Engineer: The target is a DUF3783 domain-containing protein from Oscillospiraceae: MKAHIAAAAPRAYHYGVKQADRQGLERVLEQLNISAKVIAPGQITQRVDRLDEPAPQGPFSGPAQSLLLLDGVDGELLQTLLAALKKEGVQVDYKAVVTPHNRQWTVLELLEELKRERQAIREAQKS

The starting nanobody, numbered sequentially rather than by an antibody scheme, is: QVQLQESGGGLVQAGGSLRLSCAASGRIDSNYRIGWFRQAPGKEREFVATVSWSSGSTVYADFVKGRFTLSRDNAKNMVYLQMNSLKPEDTAVYYCGAQPPHILSFSDEDYLYWGQGTQVTVSS

Predicted starting complex, target first:
Amino acid sequence: MKAHIAAAAPRAYHYGVKQADRQGLERVLEQLNISAKVIAPGQITQRVDRLDEPAPQGPFSGPAQSLLLLDGVDGELLQTLLAALKKEGVQVDYKAVVTPHNRQWTVLELLEELKRERQAIREAQKS
Amino acid sequence: QVQLQESGGGLVQAGGSLRLSCAASGRIDSNYRIGWFRQAPGKEREFVATVSWSSGSTVYADFVKGRFTLSRDNAKNMVYLQMNSLKPEDTAVYYCGAQPPHILSFSDEDYLYWGQGTQVTVSS
Repeated sequence: MKAHIAAAAPRAYHYGVKQADRQGLERVLEQLNISAKVIAPGQITQRVDRLDEPAPQGPFSGPAQSLLLLDGVDGELLQTLLAALKKEGVQVDYKAVVTPHNRQWTVLELLEELKRERQAIREAQKS
Repeated sequence: QVQLQESGGGLVQAGGSLRLSCAASGRIDSNYRIGWFRQAPGKEREFVATVSWSSGSTVYADFVKGRFTLSRDNAKNMVYLQMNSLKPEDTAVYYCGAQPPHILSFSDEDYLYWGQGTQVTVSS
């Protein structure tokens, strides 16, 4: 028997994507065989590695910024995904990949870090 | 102050090789991603390759097709782009840039620091 290497199936979580962009996003993900799941507002305080658990019920509000969070998407698949989203005109404020470090953060903690990173880039660009 | 400096560009015949270097000076957080972009005359700057901090693996643009290899010497704070089997289409100015560790983008607008660029010219 050959040894086999198990790889995680590609998965995308998305939060707060505007209705106008959601159908395009879902279509691209489906075309690339990337499993999609919505991050509900009540999940913003859940850990990245627990996003497949049921969302808490109730009216919740969260940050206004949108997020696309990718797990098991790398290399050529990642490049193809980003090119397809650009071609379709899909707008998402922040994109990130799941890492060993950030998988134990809450979605909110990840979003705050992404905001901080973008702010640093913008400050550097203002000479 | 953080500066990036590319070197190693030049003129080479098709099929040849070049090794580009990116030297970082000043205070760069070791968790930043260092990536390579290129810009051919009359074209937009495009992504070439980067290293993933989460896995240590590299991500290459589709046009690379195994011809380029990115590596890093952590002790010297250097990043190298080994370019083999060069084609005239690879003619461009090559830039290295630094991106914070968590934001995902292959867009040059999401890179924080940039070098001045090094010219690569591949003759047919």

Analyst: Nothing here is measured; all structures and binding effects are model predictions.

Engineer: Is the I103Q, D110Q variant expected to bind worse?

Analyst: Yes, far worse. In CDR3, D110 forms a salt bridge with target R118, whereas neutral Q110 only grazes target I121. Q103 keeps the backbone hydrogen bond to target E117 but stops packing against R118. Losing both contacts with that arginine may be the cost, though neither mutation is isolated.

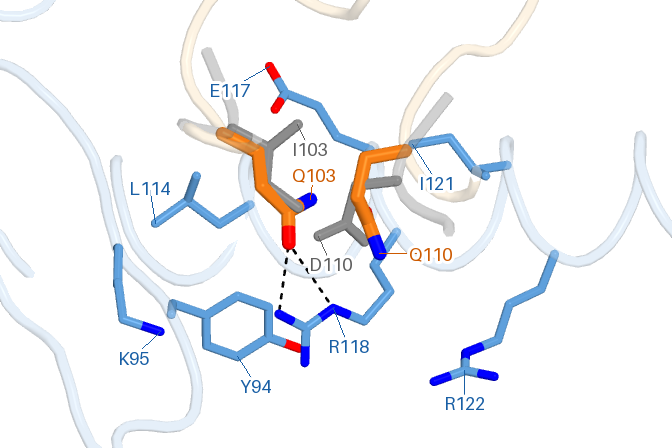
I103Q and D110Q near target E117, R118 and I121, with old side chains gray, new ones orange and target residues blue. These views use one predicted model apiece and draw its polar contacts as dashes; some don't hold up in repeat predictions, and the text doesn't count them.

Engineer: Would R33I with V59P leave predicted binding unaffected?

Analyst: No, it would drop sharply. CDR1 position 33 loses a faint contact with target V97, while CDR2 position 59 still rests against target G75. These contacts don't explain the drop, although proline could distort the binder's backbone.

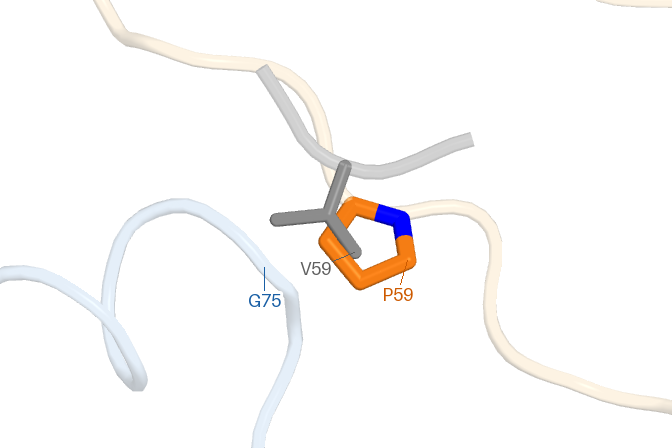
V59P beside target G75.

Engineer: Would ordering L104V with S107E give me a better binder?

Analyst: Yes, a better one by prediction. In CDR3, V104 keeps leucine's packing against target L78, K95 and A96 and its backbone hydrogen bond with K95, and adds V97. Where S107 has no lasting contact, E107 makes a salt bridge to target K86. A snugger fit against the strand, the charge pairing or both could help, even though binder I103 loses some packing. This becomes the working design.

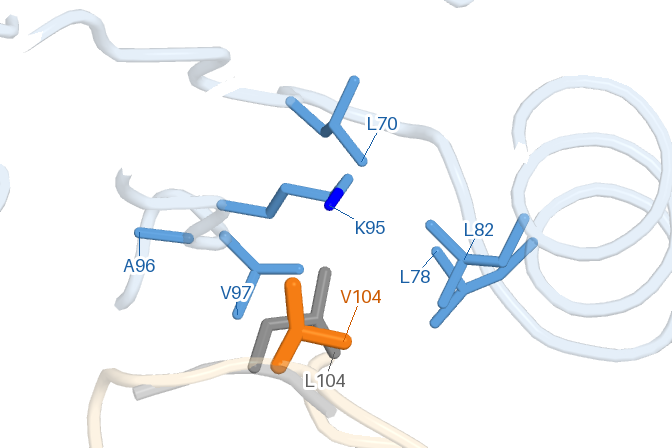
L104V among target L78, K95, A96 and V97.

Engineer: Is binding preserved in the W53F, E107F variant?

Analyst: No, predicted binding is greatly reduced. In CDR2, W53 spans target L78 and V97, but the smaller F53 reaches only V97. F107 cannot pair with the charge of target K86 and merely brushes Q79. Binder V104 also loses target L78, so both packing and charge may contribute.

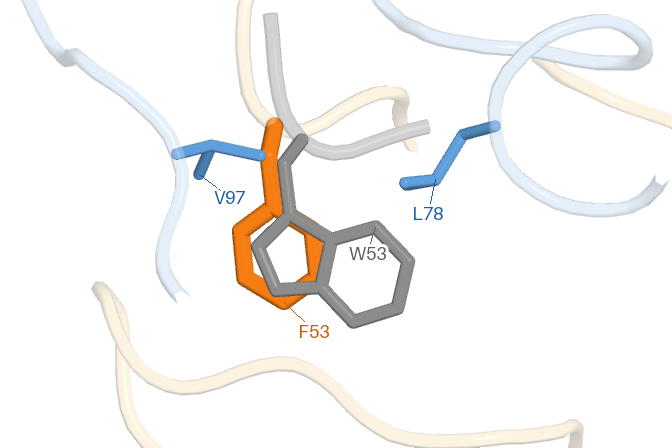
W53F beside target L78 and V97.

Engineer: I'm tempted to drop P100S with D110T from the panel. Would I miss a better binder?

Analyst: No, drop it; predicted binding declines steeply. In the working design's CDR3, P100 sits against target E117 and I121, while D110 now only skims target I121 and R122. The variant cannot be placed reliably on the target, so its contacts are unknown.

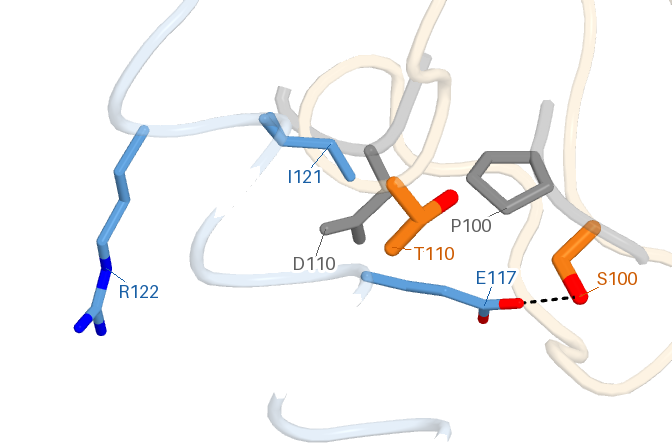
P100S and D110T near target E117, I121 and R122.

Engineer: Is the H102L variant going to bind worse?

Analyst: No, it is predicted to bind better. This CDR3 histidine hydrogen-bonds to target N102 and lies against N102, W105 and E117. Leucine instead meets target A96, E113 and L114, keeping the backbone hydrogen bond to E117. Its nonpolar side chain seems to fit between strand and helix well enough to outweigh the lost polar bond. H102L joins the working design.

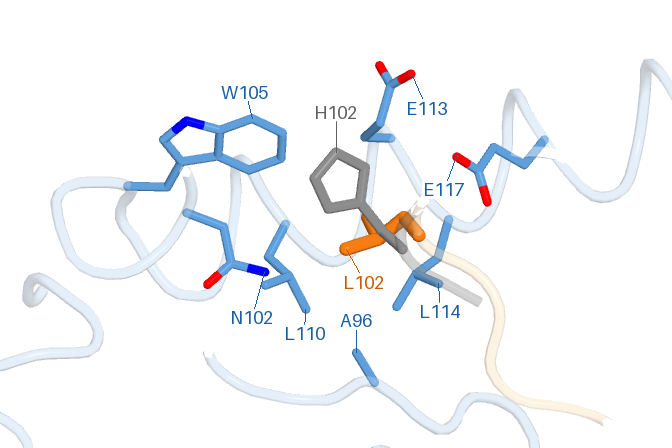
H102L among target A96, N102, W105, E113, L114 and E117.

Engineer: Is it true that L102N with I103L would leave binding unaffected?

Analyst: No, modelled binding would drop. Binder N102 trades leucine's packing for contacts with target W105, L110 and E117, and hydrogen-bonds to target V97, N102 and E117. At binder position 103, packing shifts from target I121 to L114, E117 and R118. Elsewhere, binder W53 leaves target L78 and V97, and binder K65 loses a salt bridge to target E76. The added hydrogen bonds apparently don't repay those losses.

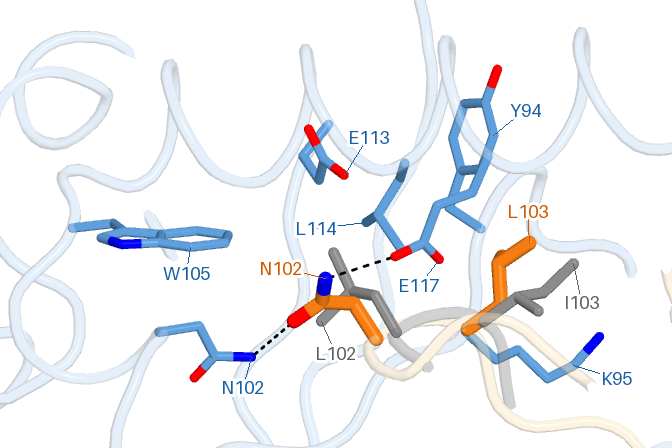
L102N and I103L near target N102, W105, L114 and E117.

Engineer: If I order L102Y with V104E, should I expect a better binder?

Analyst: No, expect a far worse one. There is no dependable bound structure to read. Binder L102 and V104 both nestle against target A96, so a bulky ring or a partly buried charge could be disruptive, but that is inference.

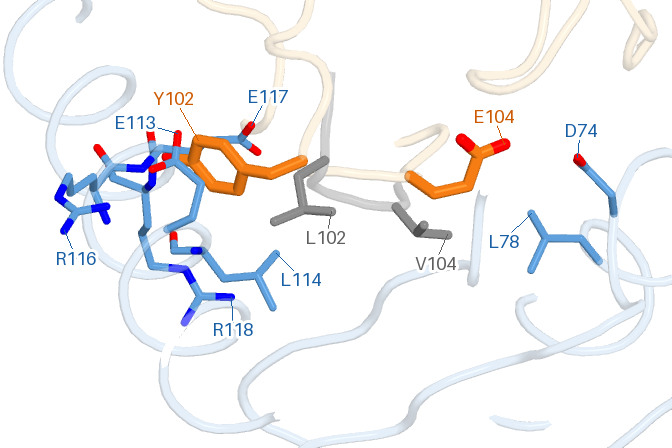
L102Y and V104E, laid onto the earlier design's pose, near target L78, L114 and E117.

Engineer: Does the P101A variant preserve binding?

Analyst: No, computed binding is much reduced. P101 in CDR3 hardly contacts target E117, and alanine actually gains a backbone hydrogen bond to it. Further along the loop, however, V104 loses target V97, F106 loses target L78, and E107 loses its bridge to target K86. Proline's rigid ring may hold the loop in shape.

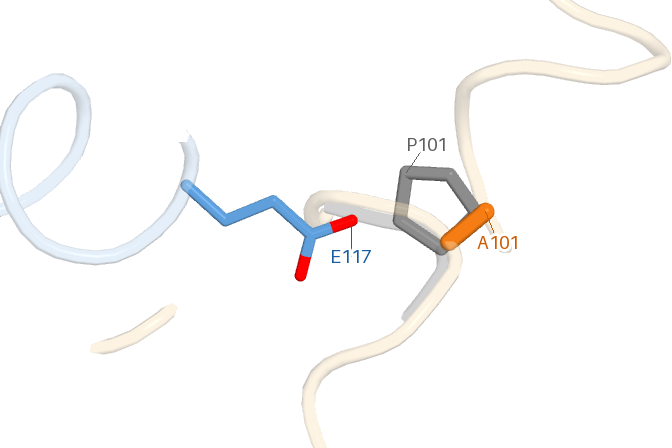
P101A beside target E117.

Engineer: Would leaving out P101G mean missing a better binder?

Analyst: No, predicted binding falls a long way. Glycine grazes target E117 just as proline does, but binder P100 loses its packing there, and binder W53 loses target L78 and V97. As with alanine, the losses appear elsewhere, which suggests a more flexible loop.

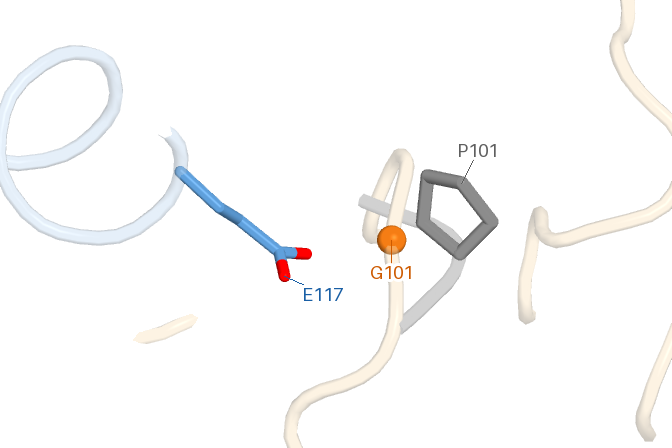
P101G beside target E117.

Engineer: Is P101Y with L102V going to bind worse?

Analyst: Yes, far worse in the prediction, with no trustworthy placement to show new contacts. It removes both the proline and the leucine that reaches target A96, E113 and L114. Either loss could matter.

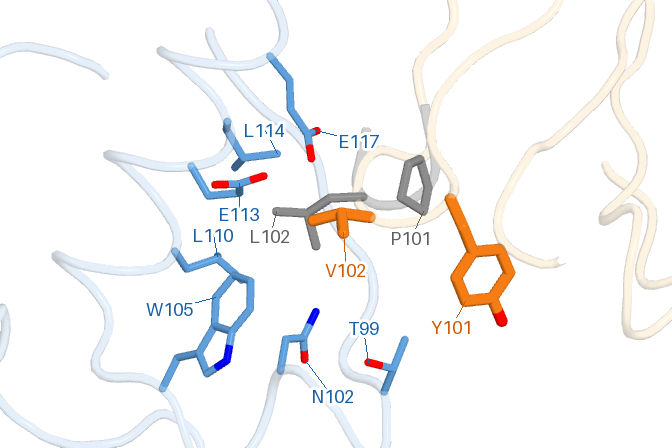
P101Y and L102V near target W105, E113, L114 and E117.

Engineer: Would T58I with L112A leave binding unchanged?

Analyst: No, predicted binding would rise. CDR2 position 58 has no persistent target contact before or after. In CDR3, L112 covers target A120, I121 and A124; A112 keeps only I121, while binder Y113 picks up A124. A smaller side chain may let its neighbor settle against the helix, but an indirect effect of T58I is also possible. Both mutations enter the working design.

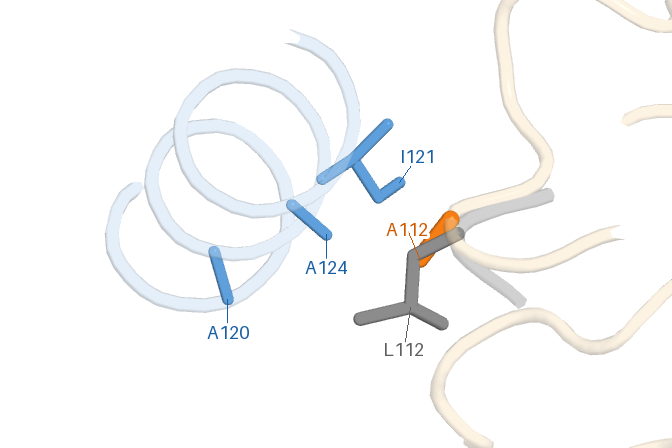
L112A beside target A120, I121 and A124.

Engineer: Would ordering P101G on this new background give me a better binder?

Analyst: No, the model predicts a far worse one. Position 101 still only brushes target E117. Despite some new packing nearby, binder L102 loses target L114, and binder W53 again loses target L78 and V97. The loop still appears to need proline's constraint.

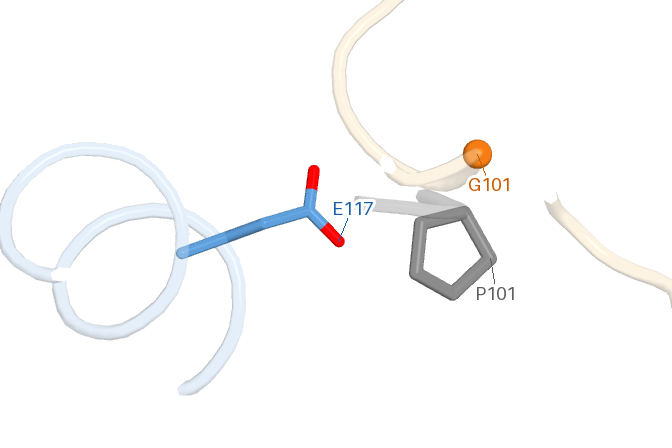
P101G next to target E117.

Engineer: Is binding preserved with S54G and F106L?

Analyst: Yes, predicted binding is essentially preserved. CDR2 position 54 makes only glancing contacts either way. In CDR3, L106 keeps phenylalanine's contact with target L82 but loses Q79. Binder S55 gains a hydrogen bond to target D74, and binder V104 reaches target L82, which may compensate. The working design stays unchanged.

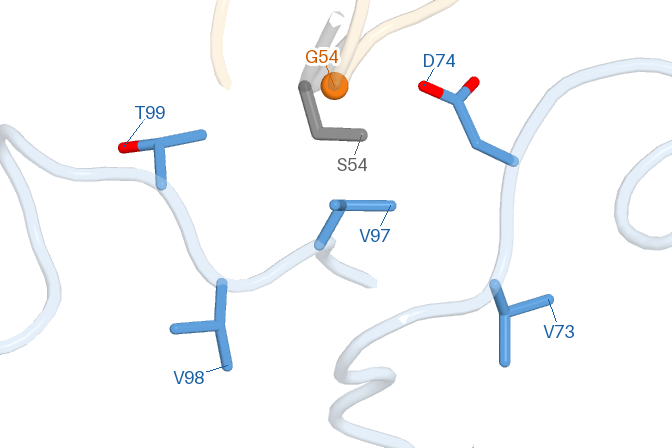
S54G near target D74, V97, V98 and T99.

Engineer: I'm inclined to drop P101G with F106L. Would I miss a better binder?

Analyst: No, modelled binding declines sharply. L106 again keeps target L82 without Q79, and G101 remains marginal against target E117. Binder W53 and P100 lose packing, as seen with P101G alone, so glycine is the likelier cause.

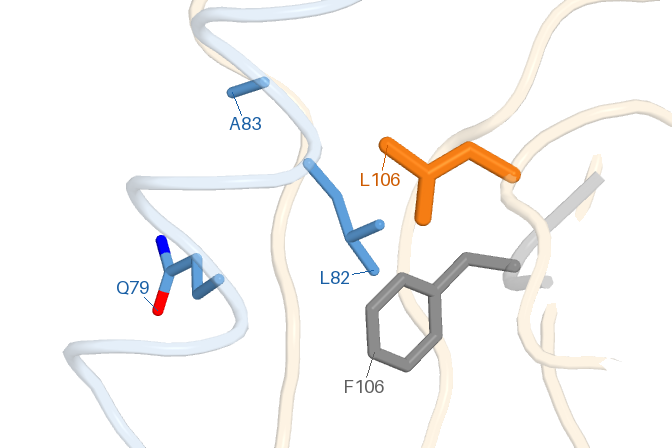
F106L beside target Q79, L82 and A83.

Engineer: Which design comes out best overall?

Analyst: The working design carrying T58I, H102L, L104V, S107E and L112A. It is predicted to bind far better than the start, with a confidently modelled interface: QVQLQESGGGLVQAGGSLRLSCAASGRIDSNYRIGWFRQAPGKEREFVATVSWSSGSIVYADFVKGRFTLSRDNAKNMVYLQMNSLKPEDTAVYYCGAQPPLIVSFEDEDYAYWGQGTQVTVSS

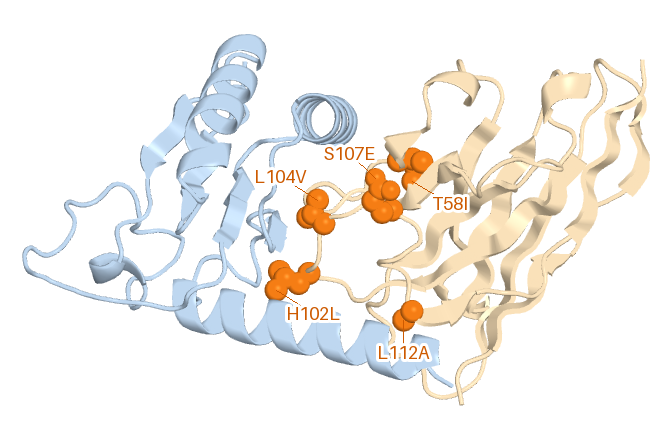
The final complex, with the target pale blue, the binder pale orange and side chains that differ from the start as orange spheres.

Engineer: What does this target want from a binder?

Analyst: The predictions favor a CDR3 with moderately sized nonpolar side chains at its center: L102 against target E113 and L114, and V104 against target L78 and the K95 to V97 strand. The binder's backbone supplies hydrogen bonds to target K95, E117 and Q125.

Around that center, they favor a large aromatic at binder position 53 over target L78 and V97, an acid at 107 facing target K86, and P100 and a small residue at 112 against target I121, though all these preferences come from paired mutations. Binder V59 covers target G75 and Q79, and binder position 106 seems to accept phenylalanine or leucine against target L82.

They disfavor the variants that put polar or charged side chains at binder positions 102 to 104, even when hydrogen bonds are gained. Most consistently, they disfavor replacing binder P101, which scarcely meets the target but appears to position the residues that do.